# Step by step across a nanobody interface

The target is the DUF732 domain-containing protein from Mycobacterium sp. 1465703.0, and the binder is a nanobody. Residues are numbered sequentially along each chain as shown.

Target sequence: MEYVYDVMVRRHYNFANPDEAVKYGYGICDNLRGNASYAQIMGDVKRDVMPNDEFAANYLVSYAVNLLCPAQIWQLRNSAAGYQPPAQ

Starting binder sequence: QVQLQESGGGLVQPGGSLRLSCTASESDVYILRMGWYRQISGKERELVARIILAFGTTDYSDSVKGRFTITRDNTKNTVYLQMNSLKRGDTAVYYCNARVFRDRDGSDIWGQGTQVTVSS

Predicted structure:
């Protein structure tokens, strides 16, 4: 699966195993389908991967949506418009 | 809808040990993090221990580092808090917490709380 390769091998996210990486990615997709905004998703993902690291969180969110749920890209982009990272 | 079932609290002497458990009921909702917070009487709820399920990463408050250990059982959506070398200052109500992705308005789920009392 290209997603697993990209997040575990290329980007070196420290997922416990491939199954956890897949579950996490589909969890992002399900959250987005439930109308979570980009900001809400980023808030949780930043805490999980590296606190306050916008780039690491954005790459993971982007990989998950583009590779696991491409039909939801429009929702992600719409809610990302005007996004401002929290102060700090 | 996720619900948390806690167990394992009680009364113990200083230097003793307890093991808390917390089982999440809903398996089709992705749980990001599980852990424990505690509320010491007259104070605000504070983090004790947390595990990030996807990565296995753990986070502990400074007051419990080296004495408490959080672990998980992937097969049953269960986390455990092993509490060793308990002190009187550890007396509190301990709340299991789960952070979930699917709930738009209720991302944090809380247990009912279990009393831990450290007394001689």
């Amino acid at each position: 699966m290209e997603y697993v390769y990209d997040v575990m091998v290329r980007r070196h996210y420290n997922f416990a195993n491939p199954d956890e990486a897949v579950k996490y990615g589909y969890g992002i997709c399900d959250n987005l389908r439930g109308n979570a905004s980009y900001a809400q998703i980023m808030g949780d993902v930043k805490r999980d991967v590296m606190p306050n690291d916008e780039f690491a969180a954005n790459y993971l969110v982007s990989y998950a949506v583009n590779l696991l749920c491409p039909a939801q890209i429009w929702q992600l982009r719409n809610s990302a418009a005007g996004y401002q990272p929290p102060a700090q | 809808q996720v619900q948390l079932q806690e167990s394992g609290g009680g009364l113990v002497q200083p230097g003793g040990s307890l093991r808390l458990s917390c089982t999440a009921s809903e398996s089709d909702v992705y749980i990001l993090r599980m852990g424990w917070y505690r509320q010491i009487s007259g104070k605000e709820r504070e983090l004790v221990a947390r595990i990030i399920l996807a990565f296995g990463t753990t986070d502990y408050s400074d007051s419990v580092k080296g004495r408490f250990t959080i672990t998980r059982d992937n097969t049953k959506n269960t986390v455990y808090l092993q509490m060793n070398s308990l002190k009187r200052g550890d007396t509190a109500v301990y709340y299991c917490n789960a952070r979930v992705f699917r709930d738009r308005d209720g991302s944090d789920i809380w247990g009912q709380g279990t009393q831990v009392t450290v007394s001689s």

Nothing here was measured in a laboratory: the structures are computed, and each effect on binding was judged from a structure prediction model's own score for the interface.

## CDR2 and CDR3 near F15 and Y24

Step 1 made two mutations in the binder's second binding loop, CDR2: I to S at position 52 and F to I at position 55. Predicted binding was much weaker, and the parent sequence stayed as it was. In the parent, I52 lay against the target's D48, while F55 covered N14, F15 and D48. The model could not place the variant reliably, so its new contacts cannot be read. A likely reason is the loss of nonpolar surface at 52 and of an aromatic ring at 55.

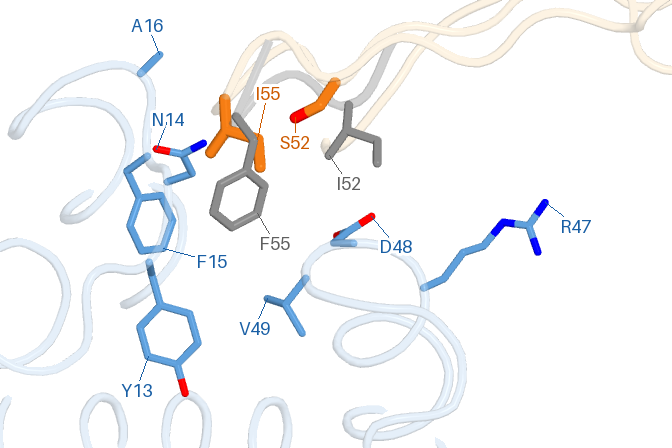
I to S at position 52 and F to I at position 55, laid onto the earlier design's pose near target residues F15 and D48, with the old side chains gray, the new ones orange and the target blue. Throughout, dashed lines are the polar contacts of just the one model drawn; the text counts only contacts that most of the models share.

Step 2 paired A to R at position 54, in CDR2, with F to W at position 101, in the third loop, CDR3. The pair gave much weaker predicted binding than the parent sequence, which was kept. A54 had rested on the target's F15 and Y24 and shared a backbone-to-backbone hydrogen bond with A16. F101 had touched Y24, G27, I28, N31 and D44. No dependable placement came back for the variant. Both new side chains are larger, so crowding is a plausible cause, though the two effects cannot be separated.

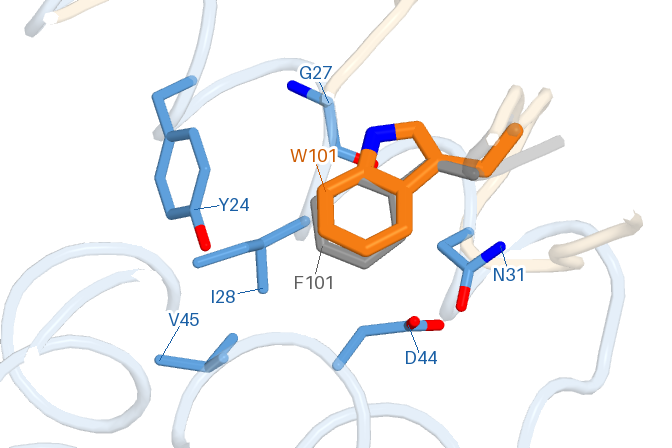
F to W at position 101, laid onto the earlier design's pose among target residues Y24, G27, I28, N31 and D44.

Step 3 changed L to H at position 53, in CDR2, and F to T at position 101. Against the parent sequence, predicted binding fell by a large margin, and neither mutation was kept. L53 had made only slight contact with the target's E20, whereas F101 had contacts with five target residues. The variant's pose was too uncertain to show what replaced them. Threonine is small and has no aromatic ring, which probably left much of F101's contact surface unfilled.

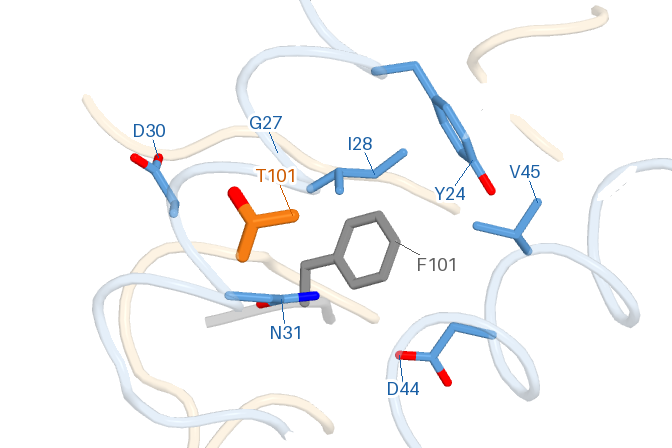
F to T at position 101, near target residues Y24, G27, I28, N31 and D44.

## CDR1 and CDR2 near D44, D48 and E20

Step 4 combined R to K at position 33, in the first loop, CDR1, with I to A at position 52. Much weaker binding was predicted, so the parent sequence did not change. R33 had formed salt bridges with the target's D44 and D48 and a hydrogen bond to the backbone of D44, despite sitting close to the like-charged R47. I52 had packed against D48. The variant's position was unclear. Lysine keeps the positive charge but has fewer hydrogen-bonding groups, and alanine is smaller than isoleucine; either loss may have mattered.

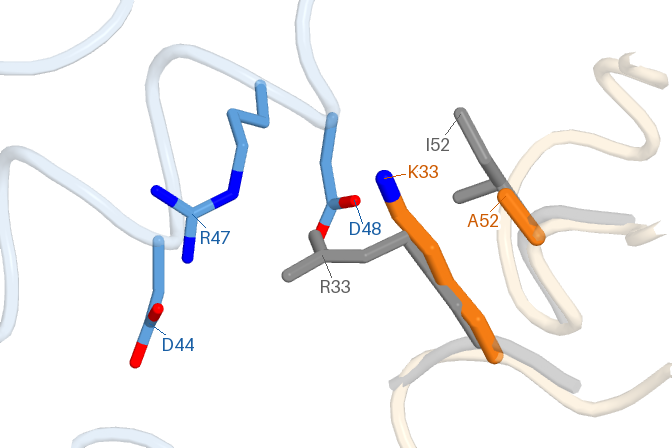
R to K at position 33 and I to A at position 52, near target residues D44, R47 and D48.

Step 5 introduced L to K at position 53 and A to I at position 54. The computed result was again much weaker binding, and the parent sequence was retained. Lysine at 53 put a positive charge near the target's acidic E20, yet the pair did not benefit. A54 had fitted against F15 and Y24, and the bulkier isoleucine may have been too large there. With no trustworthy pose for the variant, that remains an inference.

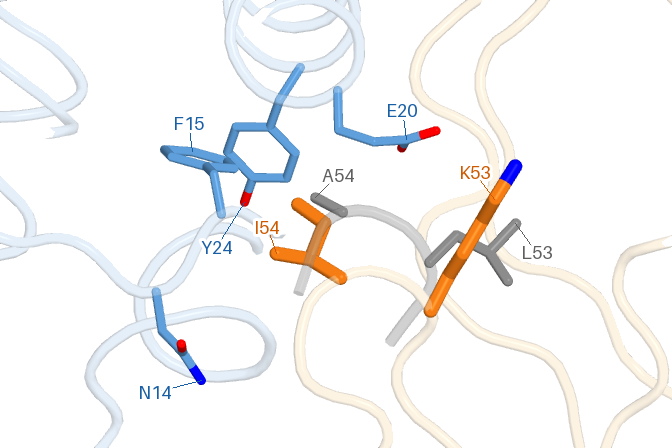
A to I at position 54 and L to K at position 53, near target residues F15, E20 and Y24.

## CDR3 near N31 and Q40

Step 6 replaced two charged residues in CDR3: R to S at position 102 and D to S at position 103. Predicted binding was stronger, and both mutations were carried forward into the parent sequence. R102 had only grazed the target's N31, and D103 had no steady contact. The new serines lightly touched N31, Q40 and D44 between them. Elsewhere, the binder's Y30 gained packing on G27, while R33 lost its salt bridge with D44. Small, uncharged polar side chains may suit this polar edge better, but the pair cannot be split.

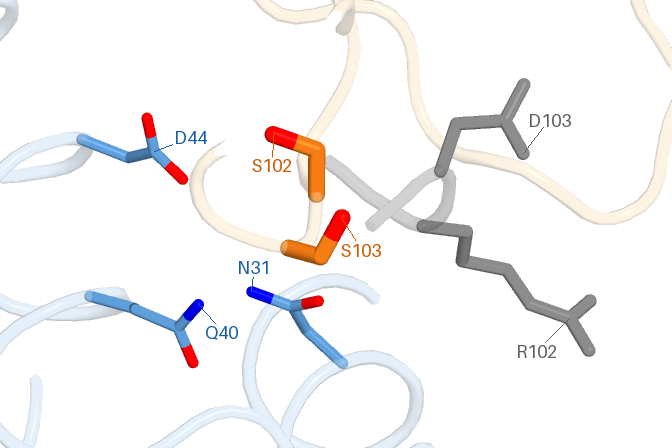
R to S at position 102 and D to S at position 103, with the old binder laid onto the new pose near target residues N31, Q40 and D44.

Step 7 joined L to A at position 32, in CDR1, with R to S at position 104, in CDR3. This pair, too, gave stronger predicted binding, and both changes entered the parent sequence. L32 had packed on the target's Y24 and D44; A32 only brushed D48. Position 104 kept a slight contact with Q40. R33 gained a hydrogen bond to the backbone of R47, and R99 exchanged its salt bridge with D44 for packing on R47. These mixed changes do not clearly explain the gain, though less bulk at 32 may have helped.

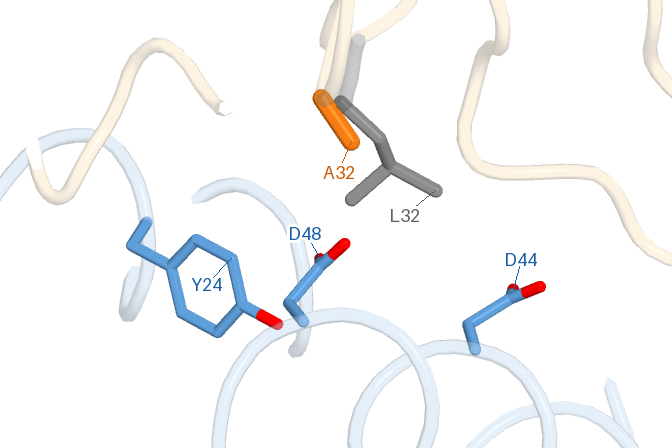
L to A at position 32, near target residues Y24, D44 and D48.

Step 8 tested F to Y at position 101 with S to G at position 102. Predicted binding was weaker than for the parent sequence, which remained in place. Y101 gained a hydrogen bond to the target's D48 but lost F101's packing on I28. G102 formed a backbone hydrogen bond to N31, and R33 and R99 regained salt bridges with D44. Against those gains, S103 lost its packing on A36. Tyrosine's added polarity may fit less well beside I28, but the contacts alone do not settle the matter.

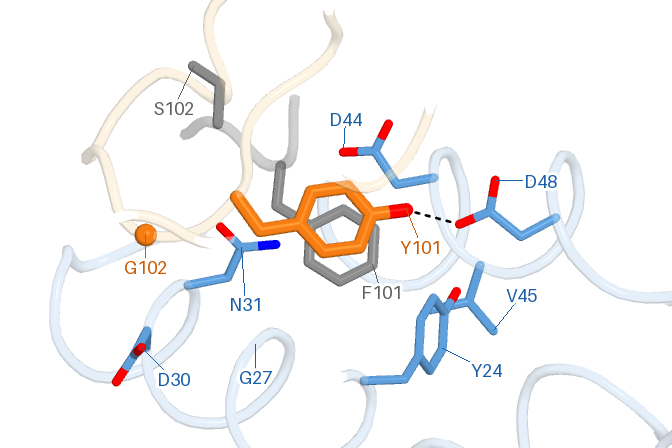
F to Y at position 101 and S to G at position 102, near target residues Y24, G27, N31, D44 and D48.

## CDR1 and CDR2 near K23, Y24 and A16

Step 9 made the mutations Y to N at position 30, in CDR1, and A to V at position 54. Predicted binding became much weaker, leaving the parent sequence untouched. Y30 had packed on the target's K23, Y24 and G27, and A54 on F15 and Y24. No clear placement emerged for the variant. Asparagine lacks tyrosine's aromatic ring and valine is larger than alanine, so lost packing and crowding are both possible causes.

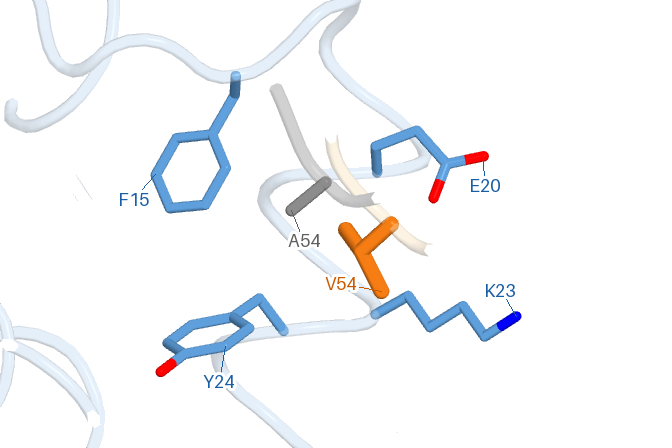
A to V at position 54, near target residues F15, E20, K23 and Y24.

Step 10 brought in V to P at position 29, in CDR1, and G to N at position 56, in CDR2. The prediction was for stronger binding, and both mutations were carried forward. Position 29 had no steady target contact before or after. At 56, glycine had barely reached the target's A16, while asparagine packed against it. The backbone of S102 also gained a hydrogen bond to N31. Asparagine's longer side chain plausibly accounts for the new A16 contact, but the improvement belongs to the pair.

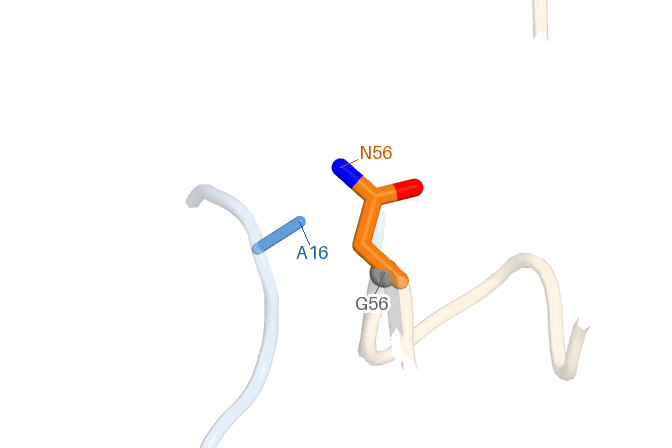
G to N at position 56, near target residue A16.

## CDR1 near D44, R47 and D48

Step 11 placed A to R at position 32 alongside F to W at position 101. Weaker binding was predicted, and the parent sequence was kept. This happened even though R32 formed salt bridges with the target's D44 and D48, and W101 kept F101's contacts while adding V45. Y30 lost its packing on G27, and the backbone of S102 lost its hydrogen bond to N31. The two larger side chains may have disturbed their neighbors, an inference the contacts support only in part.

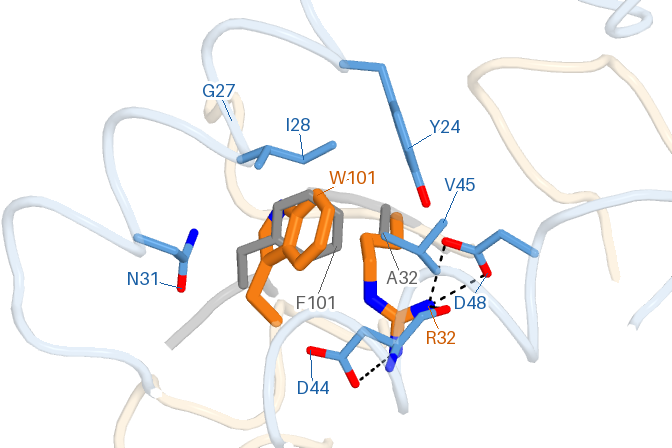
F to W at position 101 and A to R at position 32, near target residues Y24, I28, N31, D44, V45 and D48.

Step 12 exchanged R for F at position 33 and L for M at position 53. The modelled binding was much weaker, and neither mutation was adopted. R33 had held a salt bridge with the target's D48 and packed along R47. Phenylalanine cannot replace that charge pairing, which is a reasonable explanation for the drop. L53 had only slight contact with E20. The variant's placement was not dependable enough to trace further.

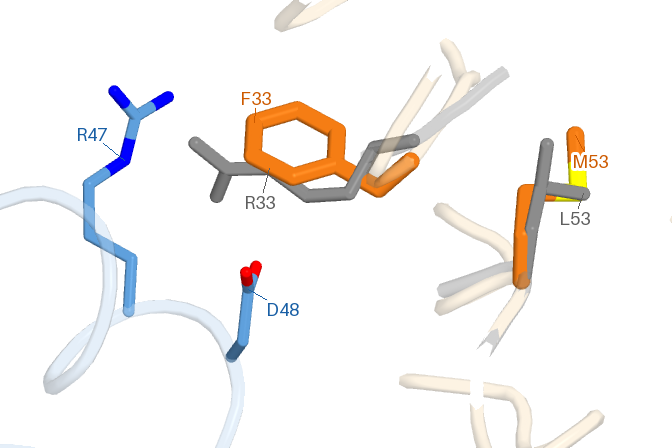
R to F at position 33 and L to M at position 53, near target residues R47 and D48.

## CDR2 and CDR3 near D48, F15 and A36

Step 13 swapped similar side chains: I to L at position 52 and L to I at position 53. Predicted binding was nonetheless much weaker, and the parent sequence stood. L52 still packed on the target's D48, and I53 still touched E20 lightly. The one recorded loss was the backbone hydrogen bond from S102 to N31. That seems too little to explain so large a drop; a sensitivity to side-chain shape is possible but unproven.

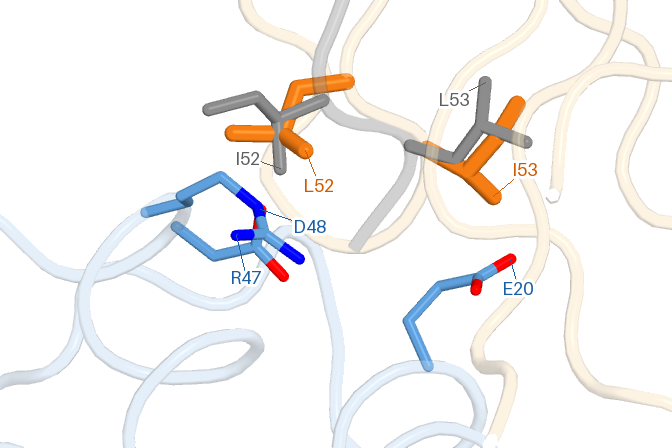
I to L at position 52 and L to I at position 53, near target residues E20, R47 and D48.

Step 14 combined A to G at position 54 with F to Y at position 101. The pair was predicted to bind much more weakly than the parent sequence, so it was dropped. G54 kept the backbone hydrogen bond with the target's A16 but lost packing on F15 and Y24. Y101 gained hydrogen bonds to Y24 and D48 but no longer packed on I28. Glycine has no side chain to fill A54's place, a probable contributor whose share cannot be isolated.

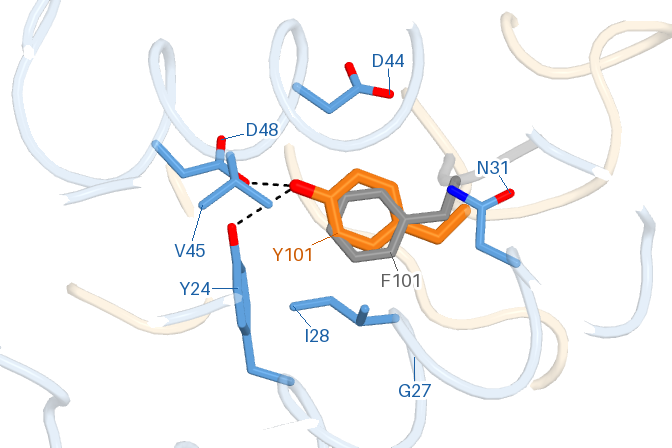
F to Y at position 101, near target residues Y24, G27, I28, N31, D44 and D48.

Step 15 brought A to R at position 54 together with S to V at position 103. Again the predicted binding was much weaker, and the parent sequence carried on. A54 had packed on the target's F15 and Y24, and S103 on A36. The variant had no settled pose to compare. Arginine's length and charge probably suit A54's close-packed position poorly, while the effect of valine at 103 remains unknown.

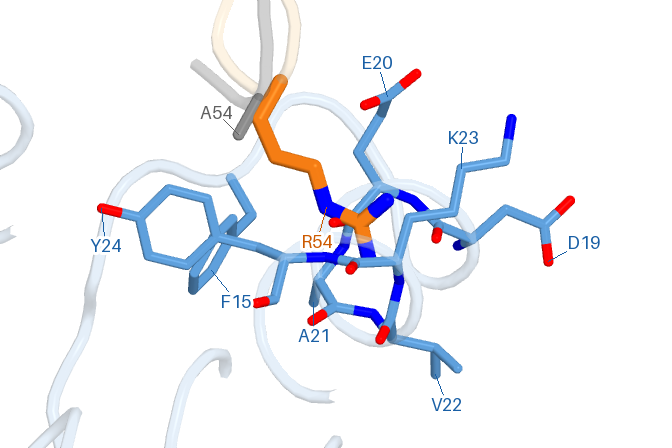
A to R at position 54, laid onto the earlier design's pose near target residues F15, E20, K23 and Y24.

## CDR1, CDR3 and CDR2 across the site

Step 16 changed Y to L at position 30 and S to P at position 103. Much weaker binding was predicted, and the parent sequence was unchanged. L30 kept only the packing on the target's K23, losing Y24 and G27. P103 moved from A36 to G34, and F101 lost its packing on I28 and D44. Leucine's smaller, nonaromatic side chain likely explains the reduced contact at 30, but not necessarily the whole result.

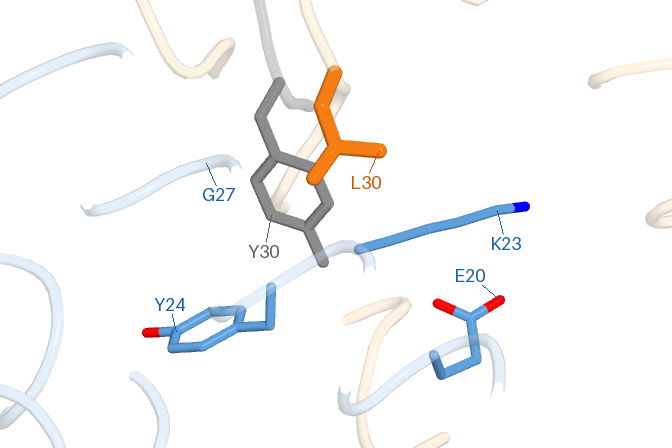
Y to L at position 30, near target residues K23, Y24 and G27.

Step 17 put I to E at position 52 and F to G at position 55. Predicted binding was much weaker, and neither mutation was retained. I52 had packed on the target's D48, and F55 on N14, F15, D48 and V49. Glutamate would bring a negative charge toward D48, while glycine removes the ring entirely. Both are plausible faults, although the variant's pose was too uncertain to confirm either.

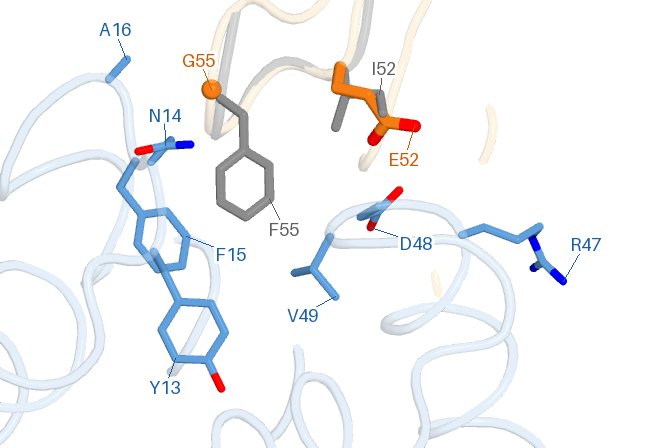
F to G at position 55 and I to E at position 52, laid onto the earlier design's pose near target residues N14, F15, D48 and V49.

## The resulting sequence

The best-ranked design was the parent sequence from step 10, carrying V29P, L32A, G56N, R102S, D103S and R104S. Its predicted binding was much stronger than that of the starting design.

Best design: QVQLQESGGGLVQPGGSLRLSCTASESDPYIARMGWYRQISGKERELVARIILAFNTTDYSDSVKGRFTITRDNTKNTVYLQMNSLKRGDTAVYYCNARVFSSSDGSDIWGQGTQVTVSS

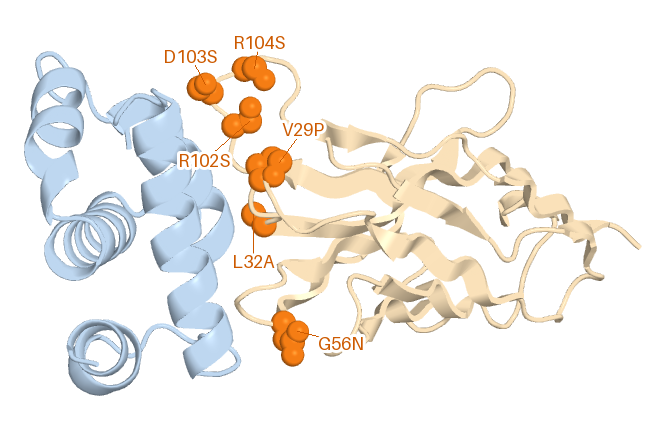
The whole complex, with the target pale blue, the binder pale orange and the side chains that differ from the start shown as orange spheres.

## What this target wants from a binder

The predictions favor an aromatic anchor at 101, set among the target's Y24, G27, I28, N31 and D44. Phenylalanine outranked every pair containing tryptophan, tyrosine or threonine. They also favor tyrosine at 30 over K23, Y24 and G27, and phenylalanine at 55 against N14, F15, D48 and V49.

Position 54 appears to need alanine's small side chain: glycine, valine, isoleucine and arginine all appeared in much weaker pairs. Isoleucine at 52 is favored beside D48, and arginine at 33 is favored for its charge pairing there. R72 also holds a salt bridge with E20, though it was never varied.

At the edges, the preferred design has serines at 102, 103 and 104, alanine at 32 and asparagine at 56, the last reaching A16. Proline at 29 came with that asparagine, so its own value is unknown. Position 53 is unresolved, since every replacement there arrived with another mutation.

The predictions advise against bulk or charge at 54, loss of the aromatic rings at 30, 55 and 101, and negative charge at 52. They also caution against counting contacts alone, because added salt bridges and hydrogen bonds sometimes accompanied weaker predicted binding. As every step changed two residues, these preferences are best treated as leads for single-mutation tests.